# A nanobody against the bacterial regulator YbaQ

A helical phenylalanine is the landmark of this site on YbaQ, a putative helix-turn-helix transcriptional regulator. Nearby lie other hydrophobic side chains, a glutamate and a loop with accessible backbone.

Target sequence: MARLPTHRPPTHPGEILREEFLKPLGMTQRELASRIGVSYPRVNELVQGKRGMTPDTALRLARLFGTTPEFWLQGQLHWDLYHAMHSRKAKAIEKIKPLAVA

Starting nanobody: QVQLQESGGGLVQAGGSLRLSCAVSGITLIDYIPYWYRQAPGKQRELVAIIFQGRTTHYADSAKGRFTISRDNTKNTVYLQMDNLKPEDTAVYYCNALNSWDKYWGQGTQVTVSS

Predicted structure:
Amino acid sequence: MARLPTHRPPTHPGEILREEFLKPLGMTQRELASRIGVSYPRVNELVQGKRGMTPDTALRLARLFGTTPEFWLQGQLHWDLYHAMHSRKAKAIEKIKPLAVA
Amino acid sequence: QVQLQESGGGLVQAGGSLRLSCAVSGITLIDYIPYWYRQAPGKQRELVAIIFQGRTTHYADSAKGRFTISRDNTKNTVYLQMDNLKPEDTAVYYCNALNSWDKYWGQGTQVTVSS
Repeated sequence: MARLPTHRPPTHPGEILREEFLKPLGMTQRELASRIGVSYPRVNELVQGKRGMTPDTALRLARLFGTTPEFWLQGQLHWDLYHAMHSRKAKAIEKIKPLAVA
Repeated sequence: QVQLQESGGGLVQAGGSLRLSCAVSGITLIDYIPYWYRQAPGKQRELVAIIFQGRTTHYADSAKGRFTISRDNTKNTVYLQMDNLKPEDTAVYYCNALNSWDKYWGQGTQVTVSS
């Protein structure tokens, strides 16, 4: 089970891709786009945090880098859960009563 | 609590070998990607090696052919075998482990290579 962030925003998976994969490997965003068969803007928007990590992108990155696709999708999950838990909707969610169990 | 603890550093003559270990607790290493970095005095921290979840590896040019990264997921441990050591390999060596939203660093282990 993925651990939920509590009081610090998690790193966006696009930042992890840029800082921990592209930079250490000396790979440009254009080279990444070419290698995984997607447009440059799709890669650029992902690394800027303007685009979410999708299953299609996760599969392509997993193939290229030898990760699992879950590696990338868990990052997106934590990002999305953190922001949902700290959104204006959080109080409404907290008001939902758990189903009673025997 | 997550801890990464490096060991195996020390003083070695040029041409010698060392094996570094990074023992990991508090996380399950199989879900993470381990890196080895090093930092010499007055220099920026630099990548040495990566081992991906599928066990493919990447090495910095300075390490290729001399260093080997490996992982043992059952022992929750990462290794760096360093052969044919040179004085320029003198540095503090750090392991880290990251997933796509979180990363942890060890305290570092000193490697000193004398001429």

Residues are numbered sequentially along each chain, without an antibody numbering scheme. Nothing here was measured: the structures were predicted, and every binding outcome was inferred from them.

The landmark, target Phe71, was initially surrounded by binder Ile33 in CDR1, Gln53 in CDR2, and Leu98, Asn99 and Ser100 in CDR3. Binder Phe52 lay against target Phe21 and Phe65, while binder Tyr35 and Lys103 engaged target Glu20. Each step modified the reference, the best design up to that point, and was compared with it.

## Step 1: Leu98Val/Ser100Pro

Leu98Val/Ser100Pro, in CDR3, was predicted to be deleterious. The shorter Val98 touched target Ile16 and Glu20 but no longer Phe71. Pro100 rested on target Phe71 and Gly75 but could not replace serine's hydrogen bonds to their backbone. Neither substitution was kept.

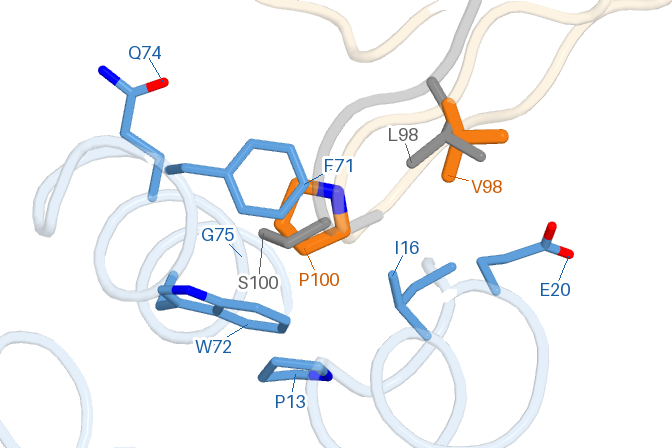
Leu98Val/Ser100Pro beside target Ile16, Glu20, Phe71 and Gly75, with old side chains gray, new ones orange and target residues blue. Dashes in these pictures mark polar contacts in a single prediction; the text counts only contacts that most of the models share.

## Step 2: Ser100Phe/Trp101Ile

With Ser100Phe/Trp101Ile in CDR3, predicted binding was reduced. Phe100 touched only target Gly75, forfeiting serine's hydrogen bonds. Ile101 met target Arg3 and His78 but lacked tryptophan's hydrogen bond to the histidine. Binder Gly54 also lost its backbone bond to target Gly66, suggesting a wider shift.

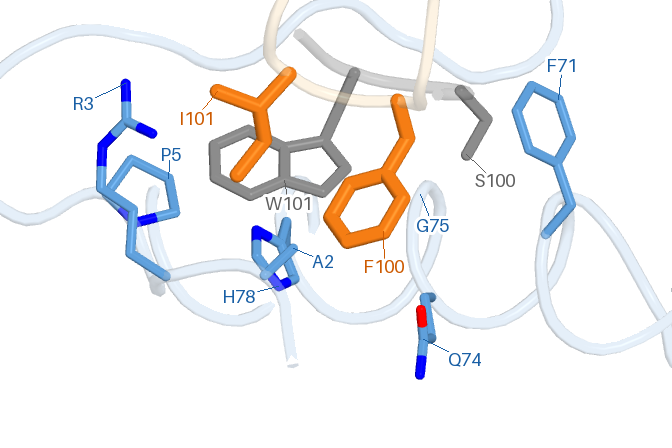
Ser100Phe/Trp101Ile with target Arg3, Phe71, Gly75 and His78.

## Step 3: Asn99Thr/Lys103Asp

The CDR3 pair Asn99Thr/Lys103Asp underperformed in silico. Lys103 had formed a salt bridge with target Glu20, whereas aspartate put a like charge beside it, a plausible source of repulsion. Thr99 only grazed target Phe71, against which asparagine had packed.

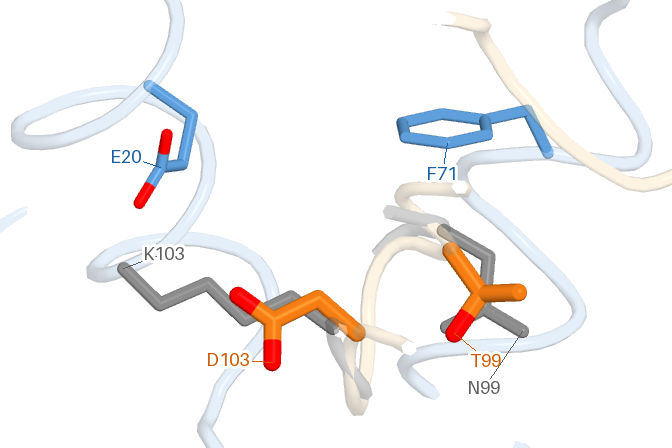
Asn99Thr/Lys103Asp near target Glu20 and Phe71.

## Step 4: Phe52Gln/Ser100Thr

Phe52Gln/Ser100Thr was predicted to be strongly deleterious. The complex could not be modelled with confidence, so the new contacts were unknown. A polar amide in CDR2 was probably a poor replacement for the ring against target Phe21 and Phe65, although threonine's branch in CDR3 may also have contributed.

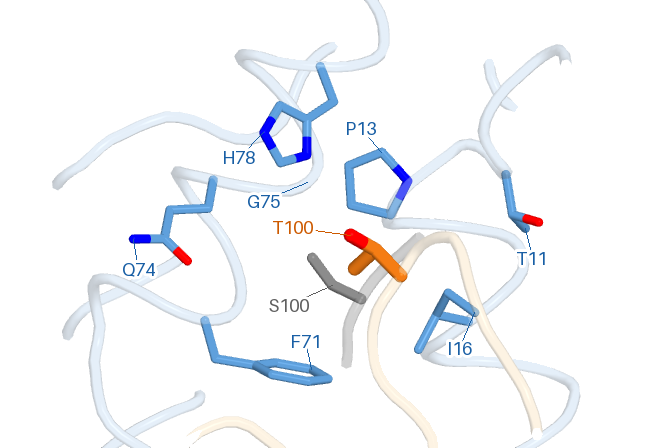
Ser100Thr among target Phe71, Gln74 and Gly75.

## Step 5: Ile33Tyr/Asn99Val

Predicted binding fell with Ile33Tyr/Asn99Val. In CDR1, isoleucine had bridged target Phe21 and Phe71, while the larger tyrosine exchanged Phe21 for Thr67. Val99 in CDR3 made no lasting contact. Binder Gln53 lost its hold on target Thr67 and Thr68, perhaps displaced by the tyrosine.

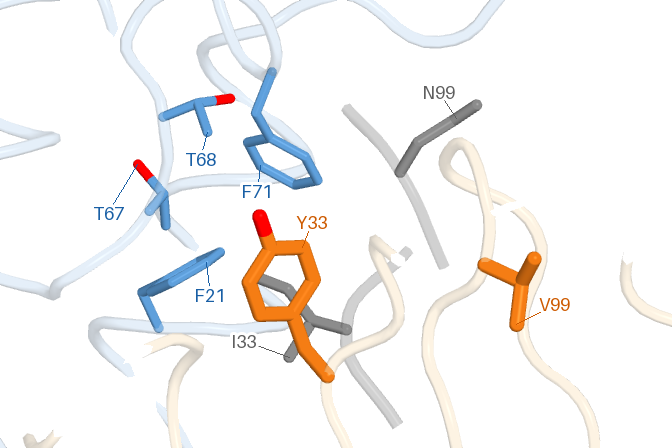
Ile33Tyr/Asn99Val with target Phe21, Thr67, Thr68 and Phe71.

## Step 6: Gly54Ser/Tyr104Thr

Gly54Ser/Tyr104Thr was predicted to be neutral. Ser54 in CDR2 preserved the backbone bond to target Gly66 and added a side-chain hydrogen bond, but binder Gln53 and Asn99 slipped off target Phe71. Position 104 in CDR3 had no stable contact with either side chain. The starting design remained the reference.

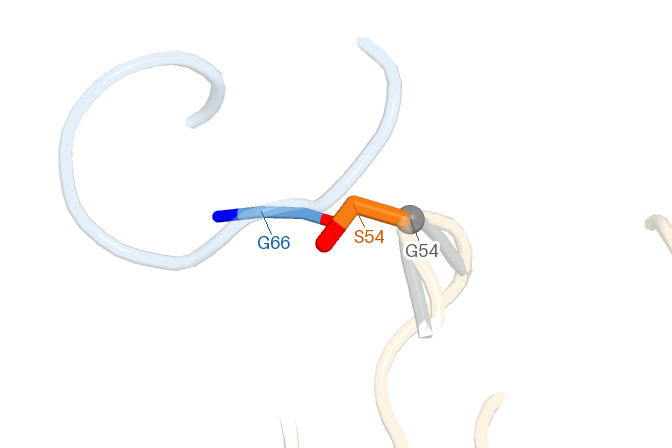
Gly54Ser next to target Gly66.

## Step 7: Gln53Arg/His58Phe

The CDR2 combination Gln53Arg/His58Phe underperformed badly in silico. No reliable binding mode emerged. Gln53 had hydrogen-bonded to the backbone of target Gly66 and Thr68, and His58 had touched target Leu25. A long, charged arginine may have fitted that loop poorly, but the two effects were inseparable.

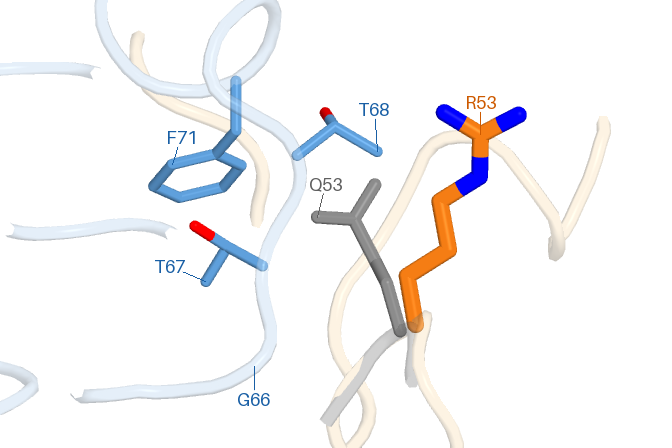
Gln53Arg beside target Gly66, Thr67, Thr68 and Phe71.

## Step 8: Gly54Asn/Ser100Pro

Gly54Asn/Ser100Pro improved predicted binding. Asn54 in CDR2 retained the backbone bond to target Gly66 and added packing there. Pro100 in CDR3 traded serine's hydrogen bonds for a seat on target Phe71 and Gln74, while binder Leu98 gained target Ile16 and Phe21. Proline may have steadied the loop, though its showing in step 1 suggested that context mattered. This design became the reference.

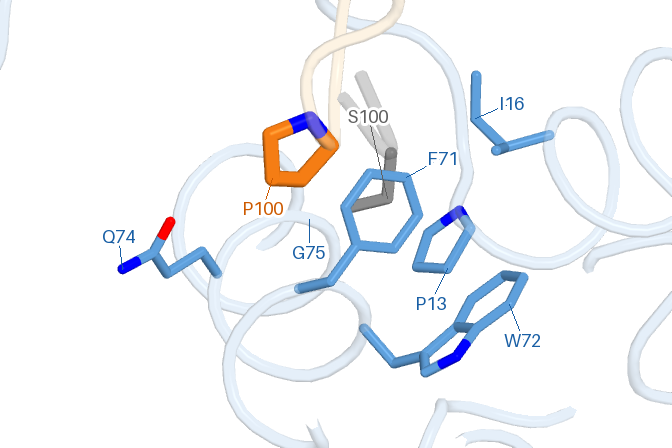
Ser100Pro against target Phe71, Gln74 and Gly75.

## Step 9: Ile33Phe/Leu98Glu

Ile33Phe/Leu98Glu sharply reduced predicted binding. The nanobody could not be placed reliably. Both original side chains, in CDR1 and CDR3, had touched target Phe21 and Phe71. Glutamate would bring charge to that hydrophobic surface, close to target Glu20, and phenylalanine may have crowded it.

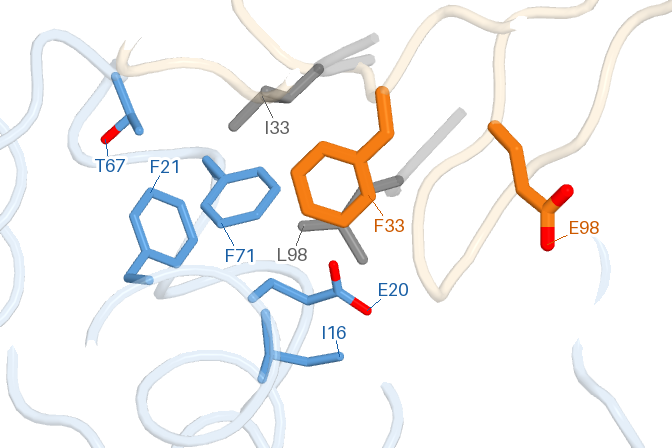
Ile33Phe/Leu98Glu with target Ile16, Glu20, Phe21 and Phe71.

## Step 10: Gln53Met/Asn54Gln

In CDR2, Gln53Met/Asn54Gln was predicted to be deleterious. Both backbone bonds to target Gly66 survived. Met53 packed against target Thr67, Thr68 and Phe71 but lacked glutamine's hydrogen bond to the Thr68 backbone, which extra nonpolar contact may not have repaid. Gln54 touched Gly66 much as asparagine had.

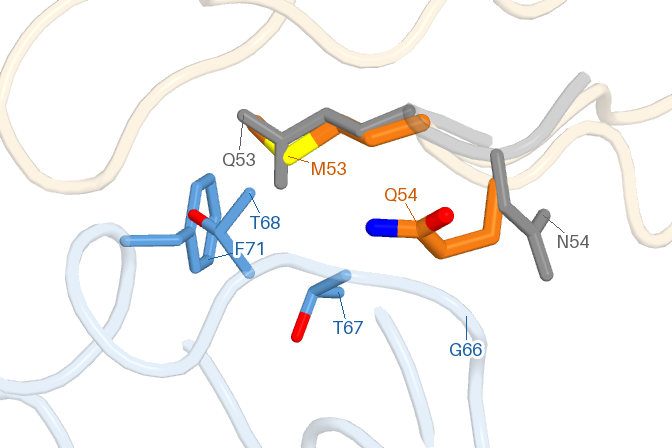
Gln53Met/Asn54Gln along target Gly66, Thr67, Thr68 and Phe71.

## Step 11: Phe52Ile/Leu98Ile

Phe52Ile/Leu98Ile fell far below the reference in silico. The modelled arrangement was too uncertain to interpret. Phe52 in CDR2 had covered target Phe21, Phe65 and Gly66, and Leu98 in CDR3 had also reached Phe21. Both replacements were hydrophobic, suggesting that shape mattered too.

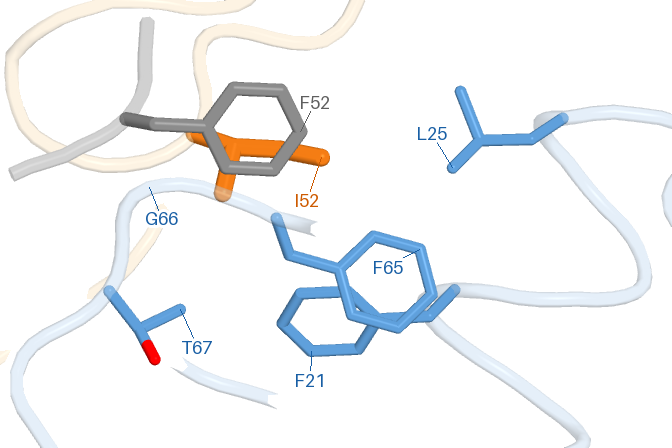
Phe52Ile facing target Phe21, Leu25, Phe65 and Gly66.

## Step 12: Tyr35Asp/Asn54Tyr

Predicted binding was greatly reduced by Tyr35Asp/Asn54Tyr. Tyr35 in CDR1 had packed on target Glu20 and hydrogen-bonded to its backbone; the short, acidic aspartate did neither. Tyr54 in CDR2 spread from target Gly66 onto Thr67 and Thr68, making the loss at position 35 the likelier cause.

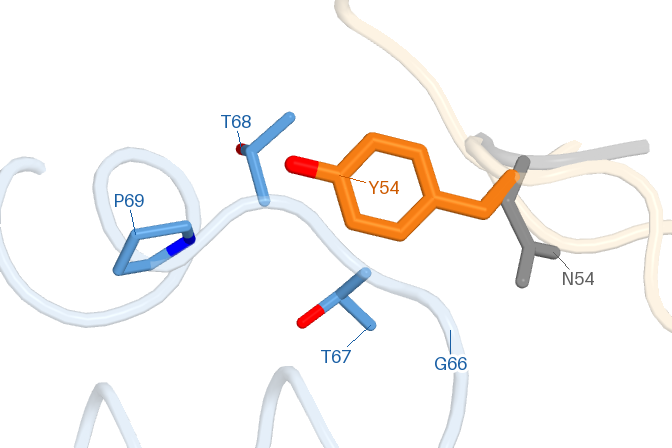
Asn54Tyr over target Gly66, Thr67 and Thr68.

## Step 13: Ile33Leu/Gln53Asn

Ile33Leu/Gln53Asn was predicted to be highly deleterious. Leu33 in CDR1 still touched target Phe21 and Phe71. Asn53 in CDR2 kept the backbone bond to target Gly66 but lost both the Thr67 contact and the Thr68 hydrogen bond. The amide was apparently one methylene too short, although leucine's different branching could also have mattered.

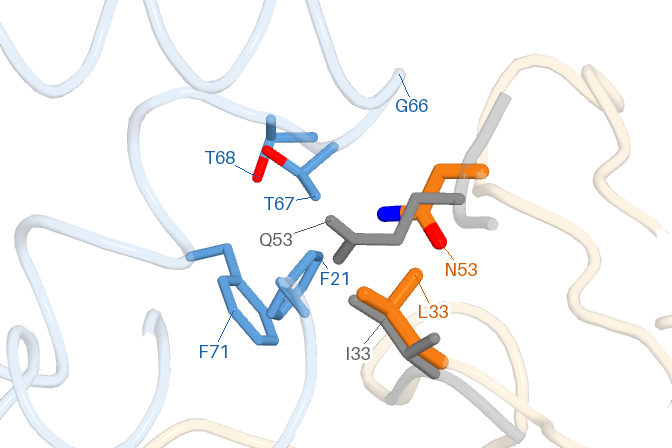
Ile33Leu/Gln53Asn with target Phe21, Gly66, Thr67, Thr68 and Phe71.

## Step 14: Leu98Arg/Pro100Ala

The CDR3 pair Leu98Arg/Pro100Ala underperformed by a wide margin in silico. Arg98 formed a salt bridge with target Glu20 but abandoned Ile16, Phe21 and Phe71. Ala100 kept target Phe71 and lost Gln74. The backbone bonds from binder Trp101 to target Thr11 also vanished, and the new ion pair evidently did not compensate.

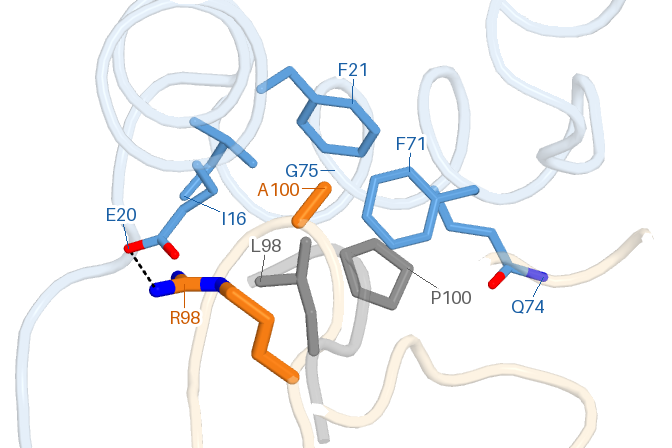
Leu98Arg/Pro100Ala near target Ile16, Glu20, Phe21, Phe71 and Gln74.

## Step 15: Pro100Lys/Trp101Val

Pro100Lys/Trp101Val, in CDR3, lowered predicted binding. Lys100 hydrogen-bonded to target Gln74 but left Phe71. Val101 retained only target His78, losing tryptophan's contacts with Pro10 and Gln74 and its backbone bonds to Thr11. The loop may have lost its favored conformation.

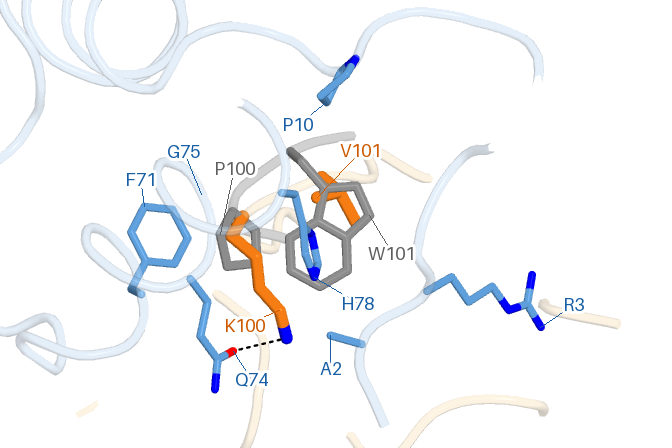
Pro100Lys/Trp101Val with target Pro10, Phe71, Gln74 and His78.

## Step 16: Asn99Gly/Asp102Gly

Asn99Gly/Asp102Gly outperformed the reference in silico. Position 99 merely brushed target Phe71 before and after. Gly102 gave up aspartate's salt bridge with target Arg8 for a faint contact with Ile16, and binder Phe52 gained target Leu25. These contacts hardly explained the improvement; glycine may have eased the CDR3 turn. Both substitutions were carried forward.

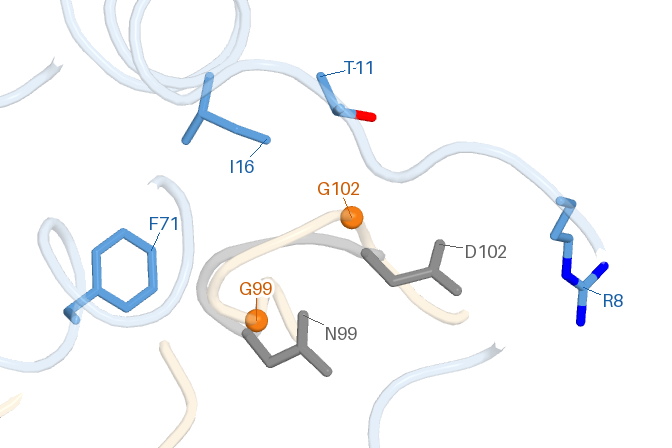
Asn99Gly/Asp102Gly near target Arg8, Thr11, Ile16 and Phe71.

## Step 17: Phe52Tyr/Pro100Lys

With Phe52Tyr/Pro100Lys, predicted binding dropped steeply. Tyr52 in CDR2 kept target Phe21 and exchanged Leu25 for Phe65 and Gly66. Lys100 in CDR3 again bonded to target Gln74 at the expense of Phe71. That lost packing, or a hydroxyl in hydrophobic surroundings, could have been responsible.

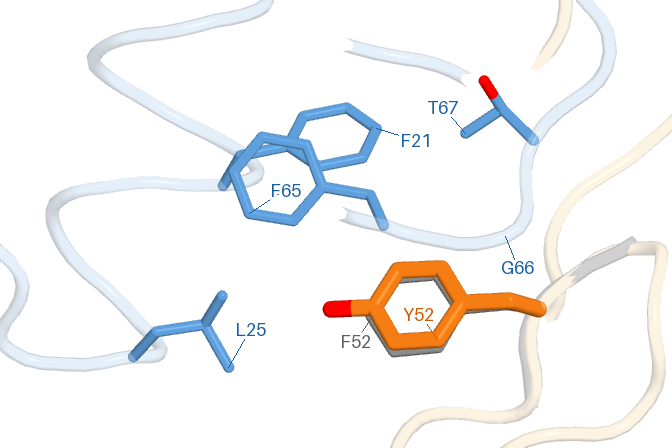
Phe52Tyr beside target Phe21, Leu25, Phe65 and Gly66.

## Step 18: Leu98Val/Trp101Gly

Leu98Val/Trp101Gly, in CDR3, was predicted to be beneficial. Val98 kept only target Glu20, releasing Ile16, Phe21 and Phe71. Gly101 shed tryptophan's packing on the target's N-terminal segment and His78, but added a backbone-to-backbone bond with Thr11. Binder Gln53 regained target Phe71.

A closer main-chain fit may have outweighed the lost packing. Since valine had also appeared in the unfavorable step 1, it could not be called helpful in itself. This variant became the reference.

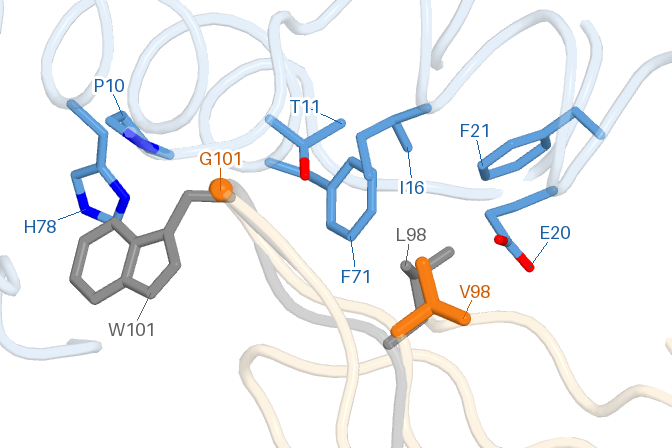
Leu98Val/Trp101Gly with target Thr11, Ile16, Glu20, Phe71 and His78.

## Step 19: Tyr35Trp/Phe52Tyr

Tyr35Trp/Phe52Tyr markedly underperformed in silico. Trp35 in CDR1 packed on target Glu20 and Pro24 but lacked tyrosine's hydrogen bond to the Glu20 backbone. Tyr52 in CDR2 held target Phe21 while losing Phe65 and Gly66. Preserving aromatic character was apparently insufficient.

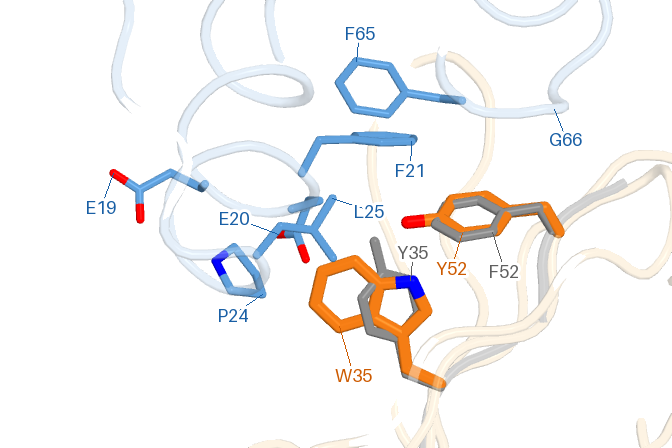
Tyr35Trp/Phe52Tyr facing target Glu20, Phe21, Pro24 and Phe65.

## The resulting design

The best design came from step 18 and carried Gly54Asn/Leu98Val/Asn99Gly/Ser100Pro/Trp101Gly/Asp102Gly. Its predicted binding was far better than that of the starting nanobody, and its interface was modelled with confidence.

Final nanobody: QVQLQESGGGLVQAGGSLRLSCAVSGITLIDYIPYWYRQAPGKQRELVAIIFQNRTTHYADSAKGRFTISRDNTKNTVYLQMDNLKPEDTAVYYCNAVGPGGKYWGQGTQVTVSS

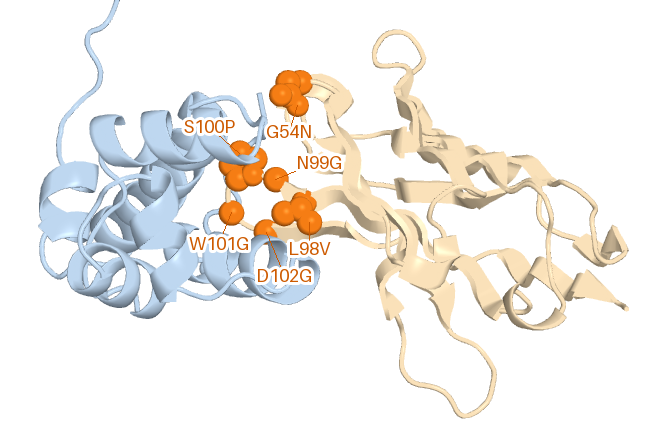
The final complex, with the target pale blue, the binder pale orange and side chains that differ from the start as orange spheres.

## What the target asks of a binder

Because substitutions came in pairs, preferences at single positions remain inferences. The predictions favor a closely fitted hydrophobic center: binder Ile33 across target Phe21 and Phe71, Phe52 against target Phe21 and Phe65, and Pro100 on target Phe71 and Gln74. Binder Leu47 and His58 extend this surface to target Pro24 and Leu25.

Around it, they favor polar groups of the proper reach. Binder Tyr35 bonds to the backbone of target Glu20, and Lys103 pairs with its charge. Binder Gln53 bonds to the backbone of target Thr68 and, with Asn54, makes main-chain bonds to Gly66. In CDR3, the preferred combination is a modest aliphatic residue at 98 and glycines at 99, 101 and 102, with the Gly101 backbone meeting target Thr11.

The predictions argue against charge at binder position 98, an acid at 103, lysine at 100, and even conservative replacements at 33, 35, 52 and 53. For this target, they favor shape and well-placed backbone hydrogen bonds over added bulk or extra salt bridges.